# Minibinder designs for a bacterial copper amine oxidase-like N-terminal domain-containing protein

Target sequence (possibly one domain of the protein): MSRMLPAVQLVVDGRLIQGIEQPRILAGSVIVPLDDMRFVAQRVWYRAEDRSITIQRGDRQIVLFVGSRDAWINGNPGTVRLPPLRIAGQLYVPLAVCGQALGGRVDYQGAGRTVAVTLPPLALTRFTPPPLPFAVPTPLPSATAPAPASTPTPAPSPMASARNDAAPRPEPRRTPLPVTPSWP

Starting binder: DIYTLAKREGDGIYKYVDKNDNFMYEEIPDEFMDYYFEALKKSGLDEMEFEFEGIKFKITKANLQ

Here is the predicted structure of the unmutated complex.
């Protein structure tokens, strides 16, 4: 709790996002906890090896690097005005460039110190469900199969145990619903 | 690498971690995750891997409660 920046509220498609850490203003830009980008994107991925942050929604993506202004925006090199950074152990990202990269609009509403993200609808797609496992594993008496398969490599045969990683149900609704871009 | 479920969040958004301080939030429909949890429960295994959108994920008995 050693540094306090001005706080703002984050609203995504009308939903107030309340996390443990608040979005902040730094150098005229809204920065948000990386964890909060889970409400804006379908995938939020941090890799420590290269300090990269990938934020993906539909076929849109932005890649950022902690402490760097370099970015990849929808497959193209770019720059950001304010790099991702760590404050008191928490990763923060610049909201506007991330929201815009994902096809959204980011509006700051000074009267309530609120930043609003509006995301375009994703096209509904039918997922083909993976096949169900053909057999639920019954623990075989036995023998052998030493524990090296305790990492379930998906899809072992019934003799080893289980159908594992297949078979989601048909496309259920989720909130927030992702939007695939529909333009050419 | 394989990302293991660290926290089961509602609304289909799950946090996964690996051994190297990497993490991922991945939006997986609750119905799909319920299916994987049921498969793990019925299998009697301690853990189960699956692939979603090009990434390998893992759930464990601890995630079943």
């Amino acid at each position: 709790m050693s540094r306090m920046l001005p706080a703002v509220q984050l609203v995504v498609d009308g939903r107030l996002i309340q996390g443990i850490e608040q979005p902040r203003i730094l150098a005229g830009s809204v920065i948000v906890p990386l964890d909060d980008m889970r409400f804006v994107a379908q995938r939020v991925w941090y890799r420590a090896e290269d300090r990269s942050i990938t934020i993906q929604r539909g076929d849109r993506q932005i890649v950022l690097f902690v402490g760097s202004r370099d970015a990849w925006i929808n497959g193209n090199p770019g720059t950001v005005r304010l790099p991702p950074l760590r404050i008191a152990g928490q990763l923060y990202v610049p909201l506007a460039v991330c929201g815009q990269a994902l096809g959204g609009r980011v509006d700051y509403q000074g009267a309530g110190r609120t930043v609003a993200v509006t995301l375009p609808p994703l096209a509904l797609t039918r997922f083909t469900p993976p096949p169900l496992p053909f057999a639920v594993p019954t623990p075989l008496p036995s023998a052998t199969a030493p524990a090296p398969a305790s990492t379930p490599t998906p899809a072992p045969s019934p003799m080893a145990s289980a159908r594992n990683d297949a078979a989601p149900r048909p496309e259920p609704r989720r909130t927030p619903l992702p939007v695939t871009p529909s333009w050419p | 690498d394989i990302y293991t479920l660290a926290k089961r969040e509602g609304d289909g958004i799950y946090k996964y971690v690996d051994k190297n301080d990497n993490f991922m939030y991945e939006e997986i429909p609750d119905e799909f995750m319920d299916y994987y949890f049921e498969a793990l429960k019925k299998s009697g295994l301690d853990e189960m891997e699956f692939e979603f959108e090009g990434i390998k994920f893992k759930i464990t008995k601890a995630n079943l409660q």

All structures here are modeled, and every effect on binding is a prediction rather than a measurement.

## Design 1

Changing the binder's E to T at position 26, E to L at 27, D to E at 30 and Y to V at 36 is predicted to be unfavorable for binding. T26 trades a salt bridge and packing with target R43 for a hydrogen bond, a likely cost. L27 keeps the backbone hydrogen bond to target Q42, and helix positions 30 and 36 make no lasting contact. The starting binder remains the parent.

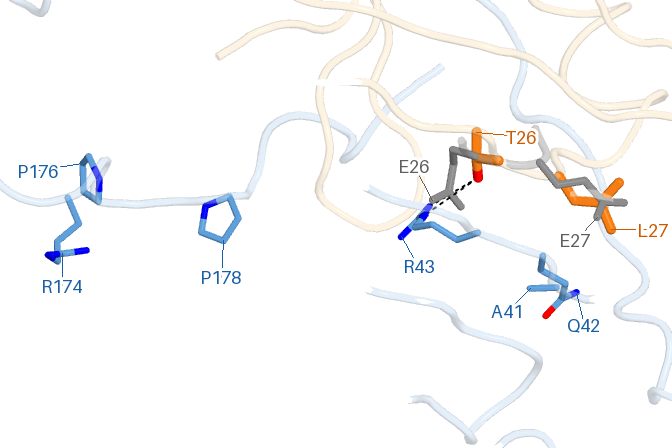
E to L at 27 and E to T at 26 near target Q42 and R43, with old side chains gray, new ones orange and target residues blue. In every panel, a dashed line is a polar contact in that particular model; the discussion ignores those that don't recur across predictions.

## Design 2

Taken together, F to I at position 23, L to E at 45, E to V at 49 and E to D at 51 appear to disfavor binding in the model. Of these, only position 23, on binder strand 3, touches the target. Isoleucine keeps the backbone bond to target Y46 but loses the ring's packing against target L34 and Y46, perhaps for lack of reach. The parent stays.

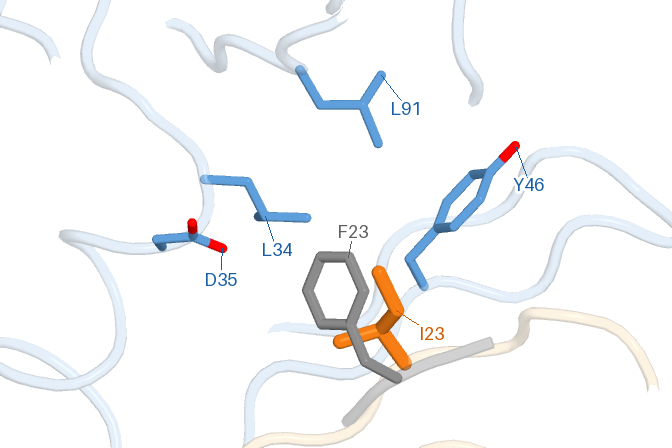
F to I at 23 beside target L34, D35 and Y46.

## Design 3

With M to Y at position 24, M to H at 48 and E to W at 49, predicted binding heads sharply downward. No reliable complex emerges. In the parent, M24 lies against target R43 and W45, while the other positions are off the interface. A rigid ring may fit poorly in place of flexible methionine, though the strand 4 substitutions could also be responsible. None is kept.

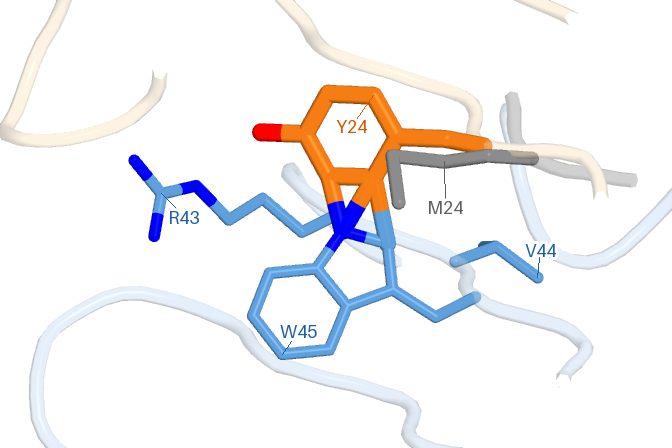
M to Y at 24 beside target R43, V44 and W45.

## Design 4

For the variant with D to G at position 1 and E to Y at 27, predicted affinity rises relative to the parent. Y27 preserves the backbone bond and packing with target Q42 and also reaches target F127, while position 1 stays out of contact. The added aromatic contact may help, but the binder also docks differently, which blurs the cause. This design becomes the parent.

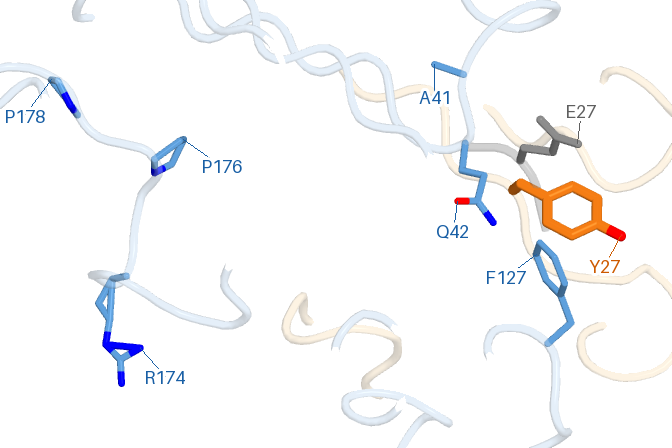
E to Y at 27 with target Q42 and F127.

## Design 5

Substituting E to L at position 31, F to E at 32 and L to D at 45 improves predicted affinity. The helix gives up F32's packing along target F127 to P130, and none of the new side chains makes a lasting contact. As the binder shifts, its E26 gains a salt bridge to target R126 and its E53 rests against that arginine. These may compensate, but the contacts do not clearly explain the gain. All three substitutions carry forward.

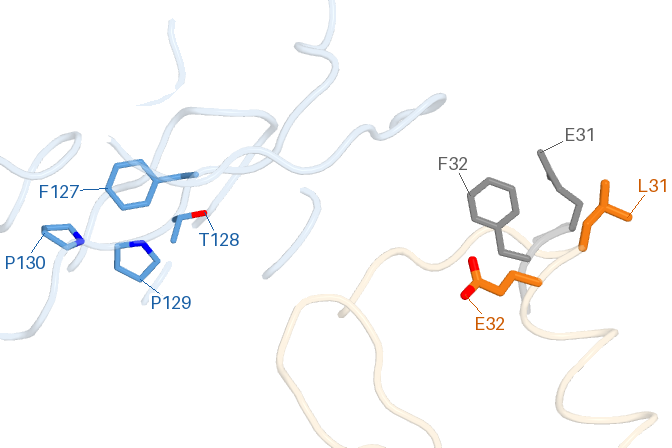
F to E at 32 and E to L at 31 near target F127 to P130.

## Design 6

The combination of E to M at position 9, D to P at 21, E to W at 26 and Y to M at 27 is predicted to be strongly unfavorable. M9 and W26 still lie against target R38 and R43, respectively, but cannot form the glutamates' salt bridges, including the one to target R126. P21 meets target A48, and M27 holds on to target Q42. Lost charge pairing plausibly outweighs the new packing, and the parent stays.

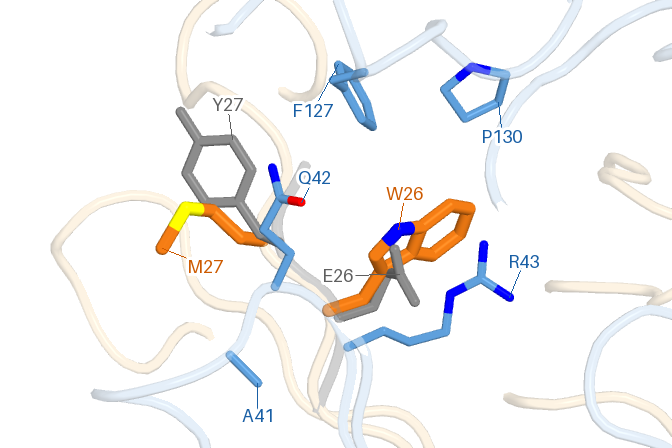
E to W at 26 and Y to M at 27 near target Q42, R43 and F127, with the old binder overlaid on the new pose.

## Design 7

As a pair, F to S at position 23 and Y to S at 27 appear to disfavor binding heavily in the model. The binder has no dependable placement. The parent's rings cover target L34, Y46 and Q42 from both ends of strand 3. Serine offers little packing surface and favors strands less, so either loss could matter. Both are dropped.

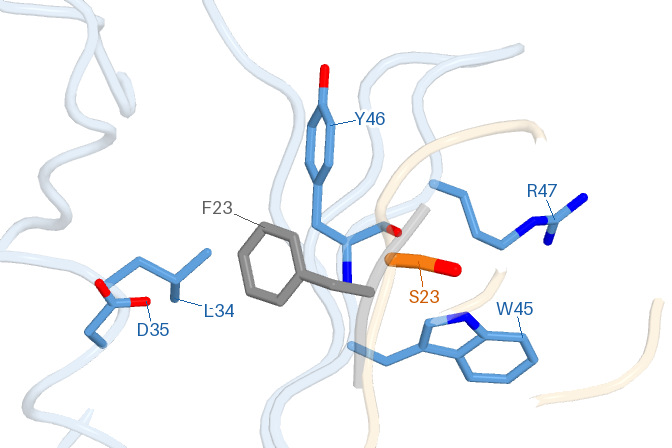
F to S at 23 near target L34 and Y46, with the variant overlaid on the parent's pose.

## Design 8

N to D at position 22 with E to R at 26 sends predicted binding steeply downward. D22 retains the loop's contacts with target R47 and the A48 backbone. R26 loses the salt bridges to target R43 and R126 and only grazes Q42 and R43. Placing a positive charge among arginines is the likelier problem. The parent stays.

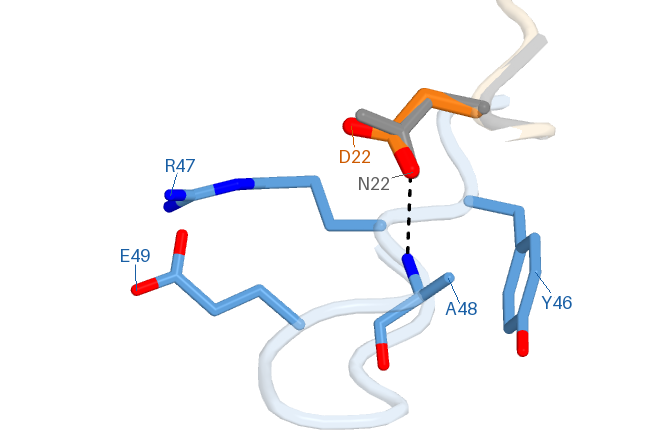
N to D at 22 beside target Y46 to E49, with the old binder overlaid on the new pose.

## Design 9

For the variant with D to P at position 11, Y to E at 25, E to S at 53 and I to V at 55, predicted affinity falls far below the parent's. The model cannot place the binder reliably. The parent's Y25 hydrogen-bonds to target D35 and lies against D35, R38 and V44, so glutamate would remove a central ring and bring like charges together. Binder I55's contact with target W45 is also at stake, and no single cause can be isolated. Nothing carries forward.

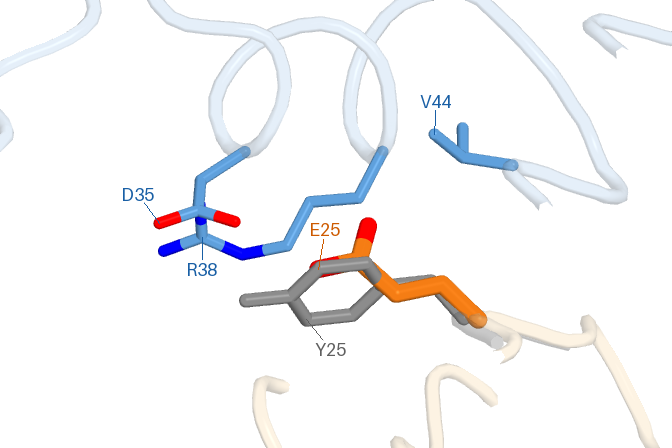
Y to E at 25 among target D35, R38 and V44, with the variant overlaid on the parent's pose.

## Design 10

Substituting F to Y at position 23, Y to F at 25, E to T at 26 and F to Y at 52 weakens predicted affinity. In a different pose, the hydrogen bond to target D35 passes from binder position 25 to 23, and Y23 loses contact with target L34. T26 hydrogen-bonds to target R43 but forms no salt bridge, and Y52 remains marginal. The relocated hydroxyl seems not to repay these losses, so the parent stays.

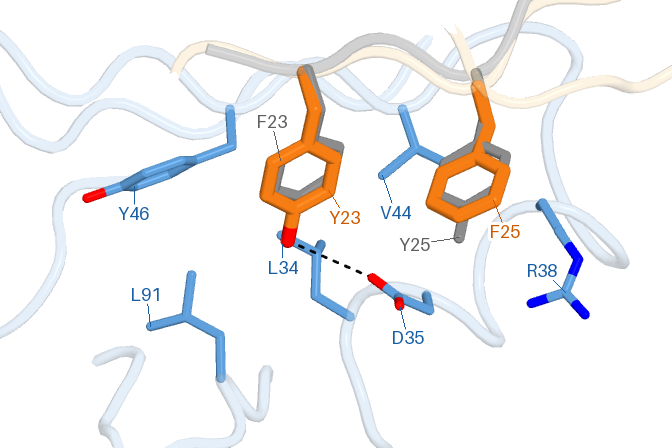
Y to F at 25 and F to Y at 23 around target L34, D35 and Y46, with the old binder overlaid on the new pose.

## Design 11

The set of Y to F at position 16, L to E at 31, E to P at 51 and E to K at 53 is predicted to be favorable for binding. The binder shifts so that its restored E31, along with E32 and Y35, meets target F127, and Y35 also reaches target P129. K53 keeps the backbone-mediated bond to target R43, while F16 and P51 make no lasting contact. Broader helix packing may outweigh the lost contacts with target R126. This design becomes the parent.

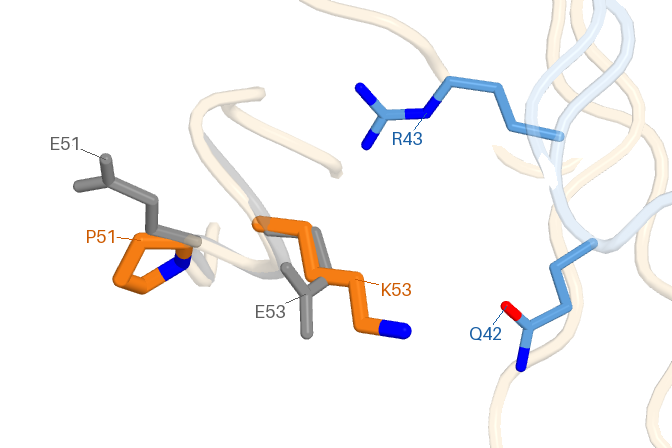
E to K at 53 and E to P at 51 with target Q42 and R43, with the old binder overlaid on the new pose.

## Design 12

Taken together, M to I at position 24 and Y to F at 25 appear to disfavor binding strongly in the model. I24 still touches target R43 and W45, and F25 keeps the ring's packing and the backbone bond to target V44. The hydrogen bond to target D35 disappears with the hydroxyl, and binder E9 loses packing against target R38. The hydroxyl may be important, though branching at 24 could contribute. Neither substitution is kept.

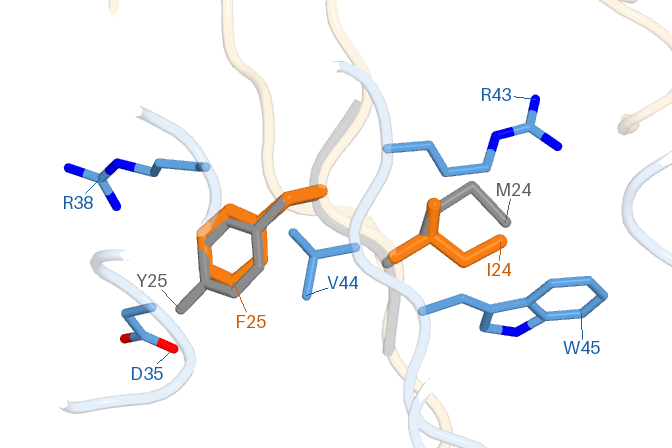
Y to F at 25 and M to I at 24 near target D35, R38, R43 and W45, with the old binder overlaid on the new pose.

## Design 13

With F to G at position 23, E to I at 26, S to N at 43 and I to L at 55, predicted binding turns sharply downward. No trustworthy pose results. Glycine removes the ring that meets target L34 and Y46 and may loosen the strand, while I26 cannot pair with the charge of target R43. The substitution at 55 also alters a side chain next to target W45. The parent stays.

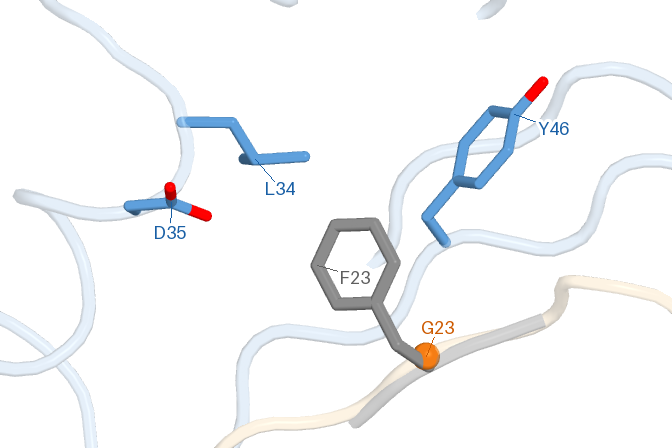
F to G at 23 near target L34, D35 and Y46, with the variant overlaid on the parent's pose.

## Design 14

For the variant with K to E at position 7, E to T at 26, Y to E at 27 and K to E at 53, predicted affinity falls a long way. The salt bridge to target R43 moves from binder position 26 to 53, which loses its backbone-mediated bond. E27 adds a hydrogen bond to target Q42, and E7 makes no lasting contact. The loop's salt bridge may be a poor replacement for the strand's, though the contacts hardly explain so large a drop. All four are dropped.

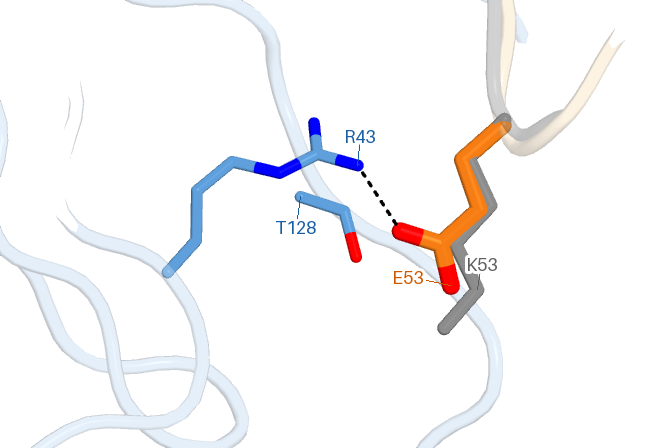
K to E at 53 near target R43 and T128, with the old binder overlaid on the new pose.

## Design 15

Substituting N to L at position 22 and F to Y at 57 greatly weakens predicted affinity. N22 lies against target R47 and hydrogen-bonds to target E49 and the A48 backbone. Leucine, which has no polar group, gives these up for packing against target Y46. Position 57 only brushes target R43 either way, so the lost loop contacts are the likelier cause. The parent stays.

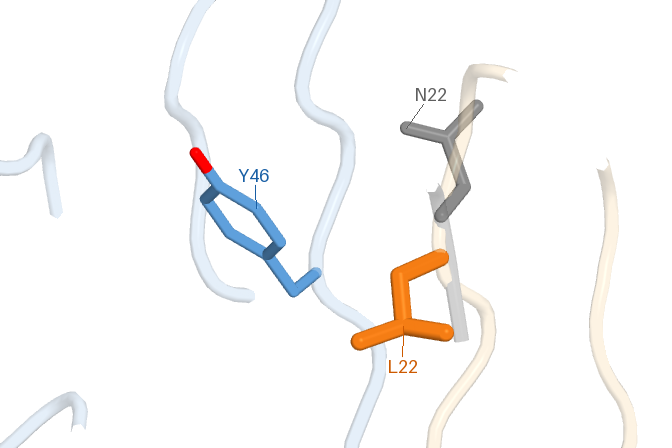
N to L at 22 beside target Y46, with the old binder overlaid on the new pose.

## Design 16

Combining E to T at position 26, D to L at 45 and P to E at 51 is predicted to be unfavorable for binding. T26 again replaces the salt bridge to target R43 with a hydrogen bond, and binder K53 loses its bond to that residue. L45 reaches target R173 and E51 grazes target T180, which apparently does not make up for the looser hold on R43. None is kept.

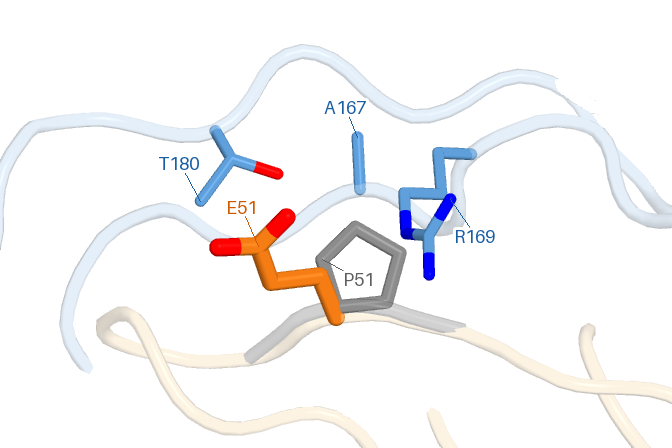
P to E at 51 with target A167, R169 and T180, with the old binder overlaid on the new pose.

## Design 17

As a group, D to W at position 21, E to A at 26 and S to W at 43 appear to disfavor binding strongly in the model. A26 loses the salt bridge and nearly all contact with target R43. The tryptophans offer little in return, with W21 skimming target Y46 and A48, and W43 skimming target L132 and P133. The parent stays.

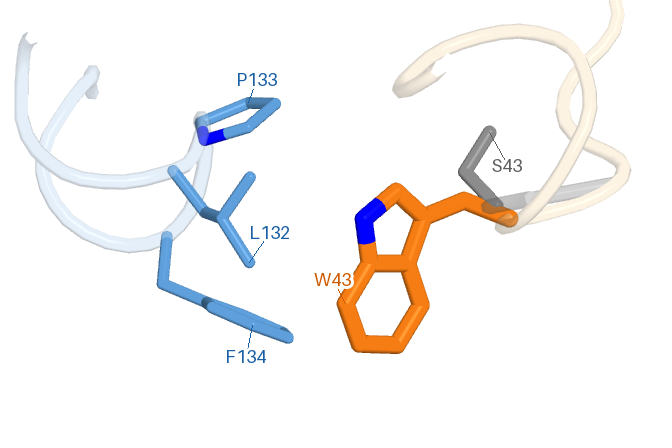
S to W at 43 near target L132, P133 and F134, with the old binder overlaid on the new pose.

## What the predictions favor

Design 11, which builds on designs 4 and 5, is the best overall. It is predicted to bind far better than the starting binder, with a confidently modeled interface.

Final binder: GIYTLAKREGDGIYKFVDKNDNFMYEYIPDEEMDYYFEALKKSGDDEMEFPFKGIKFKITKANLQ

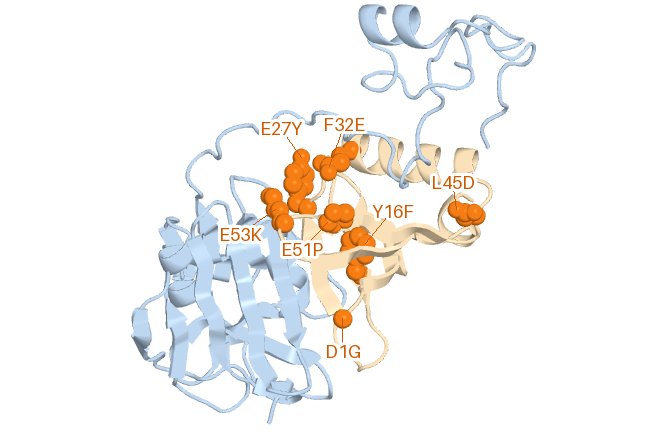
The final complex, with the target pale blue, the binder pale orange and side chains that differ from the start as orange spheres.

The predictions favor a binder strand whose positions 23, 25 and 27 pair through the backbone with target Y46, V44 and Q42. Because substitutions always come in groups, the side-chain preferences are inferences. Along that strand, the models favor phenylalanine at 23 against target L34 and Y46, flexible methionine at 24 against R43 and W45, tyrosine at 25 with its hydroxyl on D35, glutamate at 26 paired with R43, and tyrosine at 27 against Q42.

Around this core, binder N22 supplies polar contacts to target A48 and E49. Binder E9 pairs with target R38, binder I13 covers R38 and F39, and binder Y3 and I55 meet W45. Position 53 bonds to target R43 through the backbone and tolerates lysine. Helix residues E31, E32 and Y35 lie against target F127, with Y35 extending to P129 and P130.

The changes to avoid are shrinking the ring at 23, removing the hydroxyl at 25, replacing the glutamate at 26 and making position 22 hydrophobic. Every design with one of these is predicted to bind worse than its parent, even when it gains contacts elsewhere.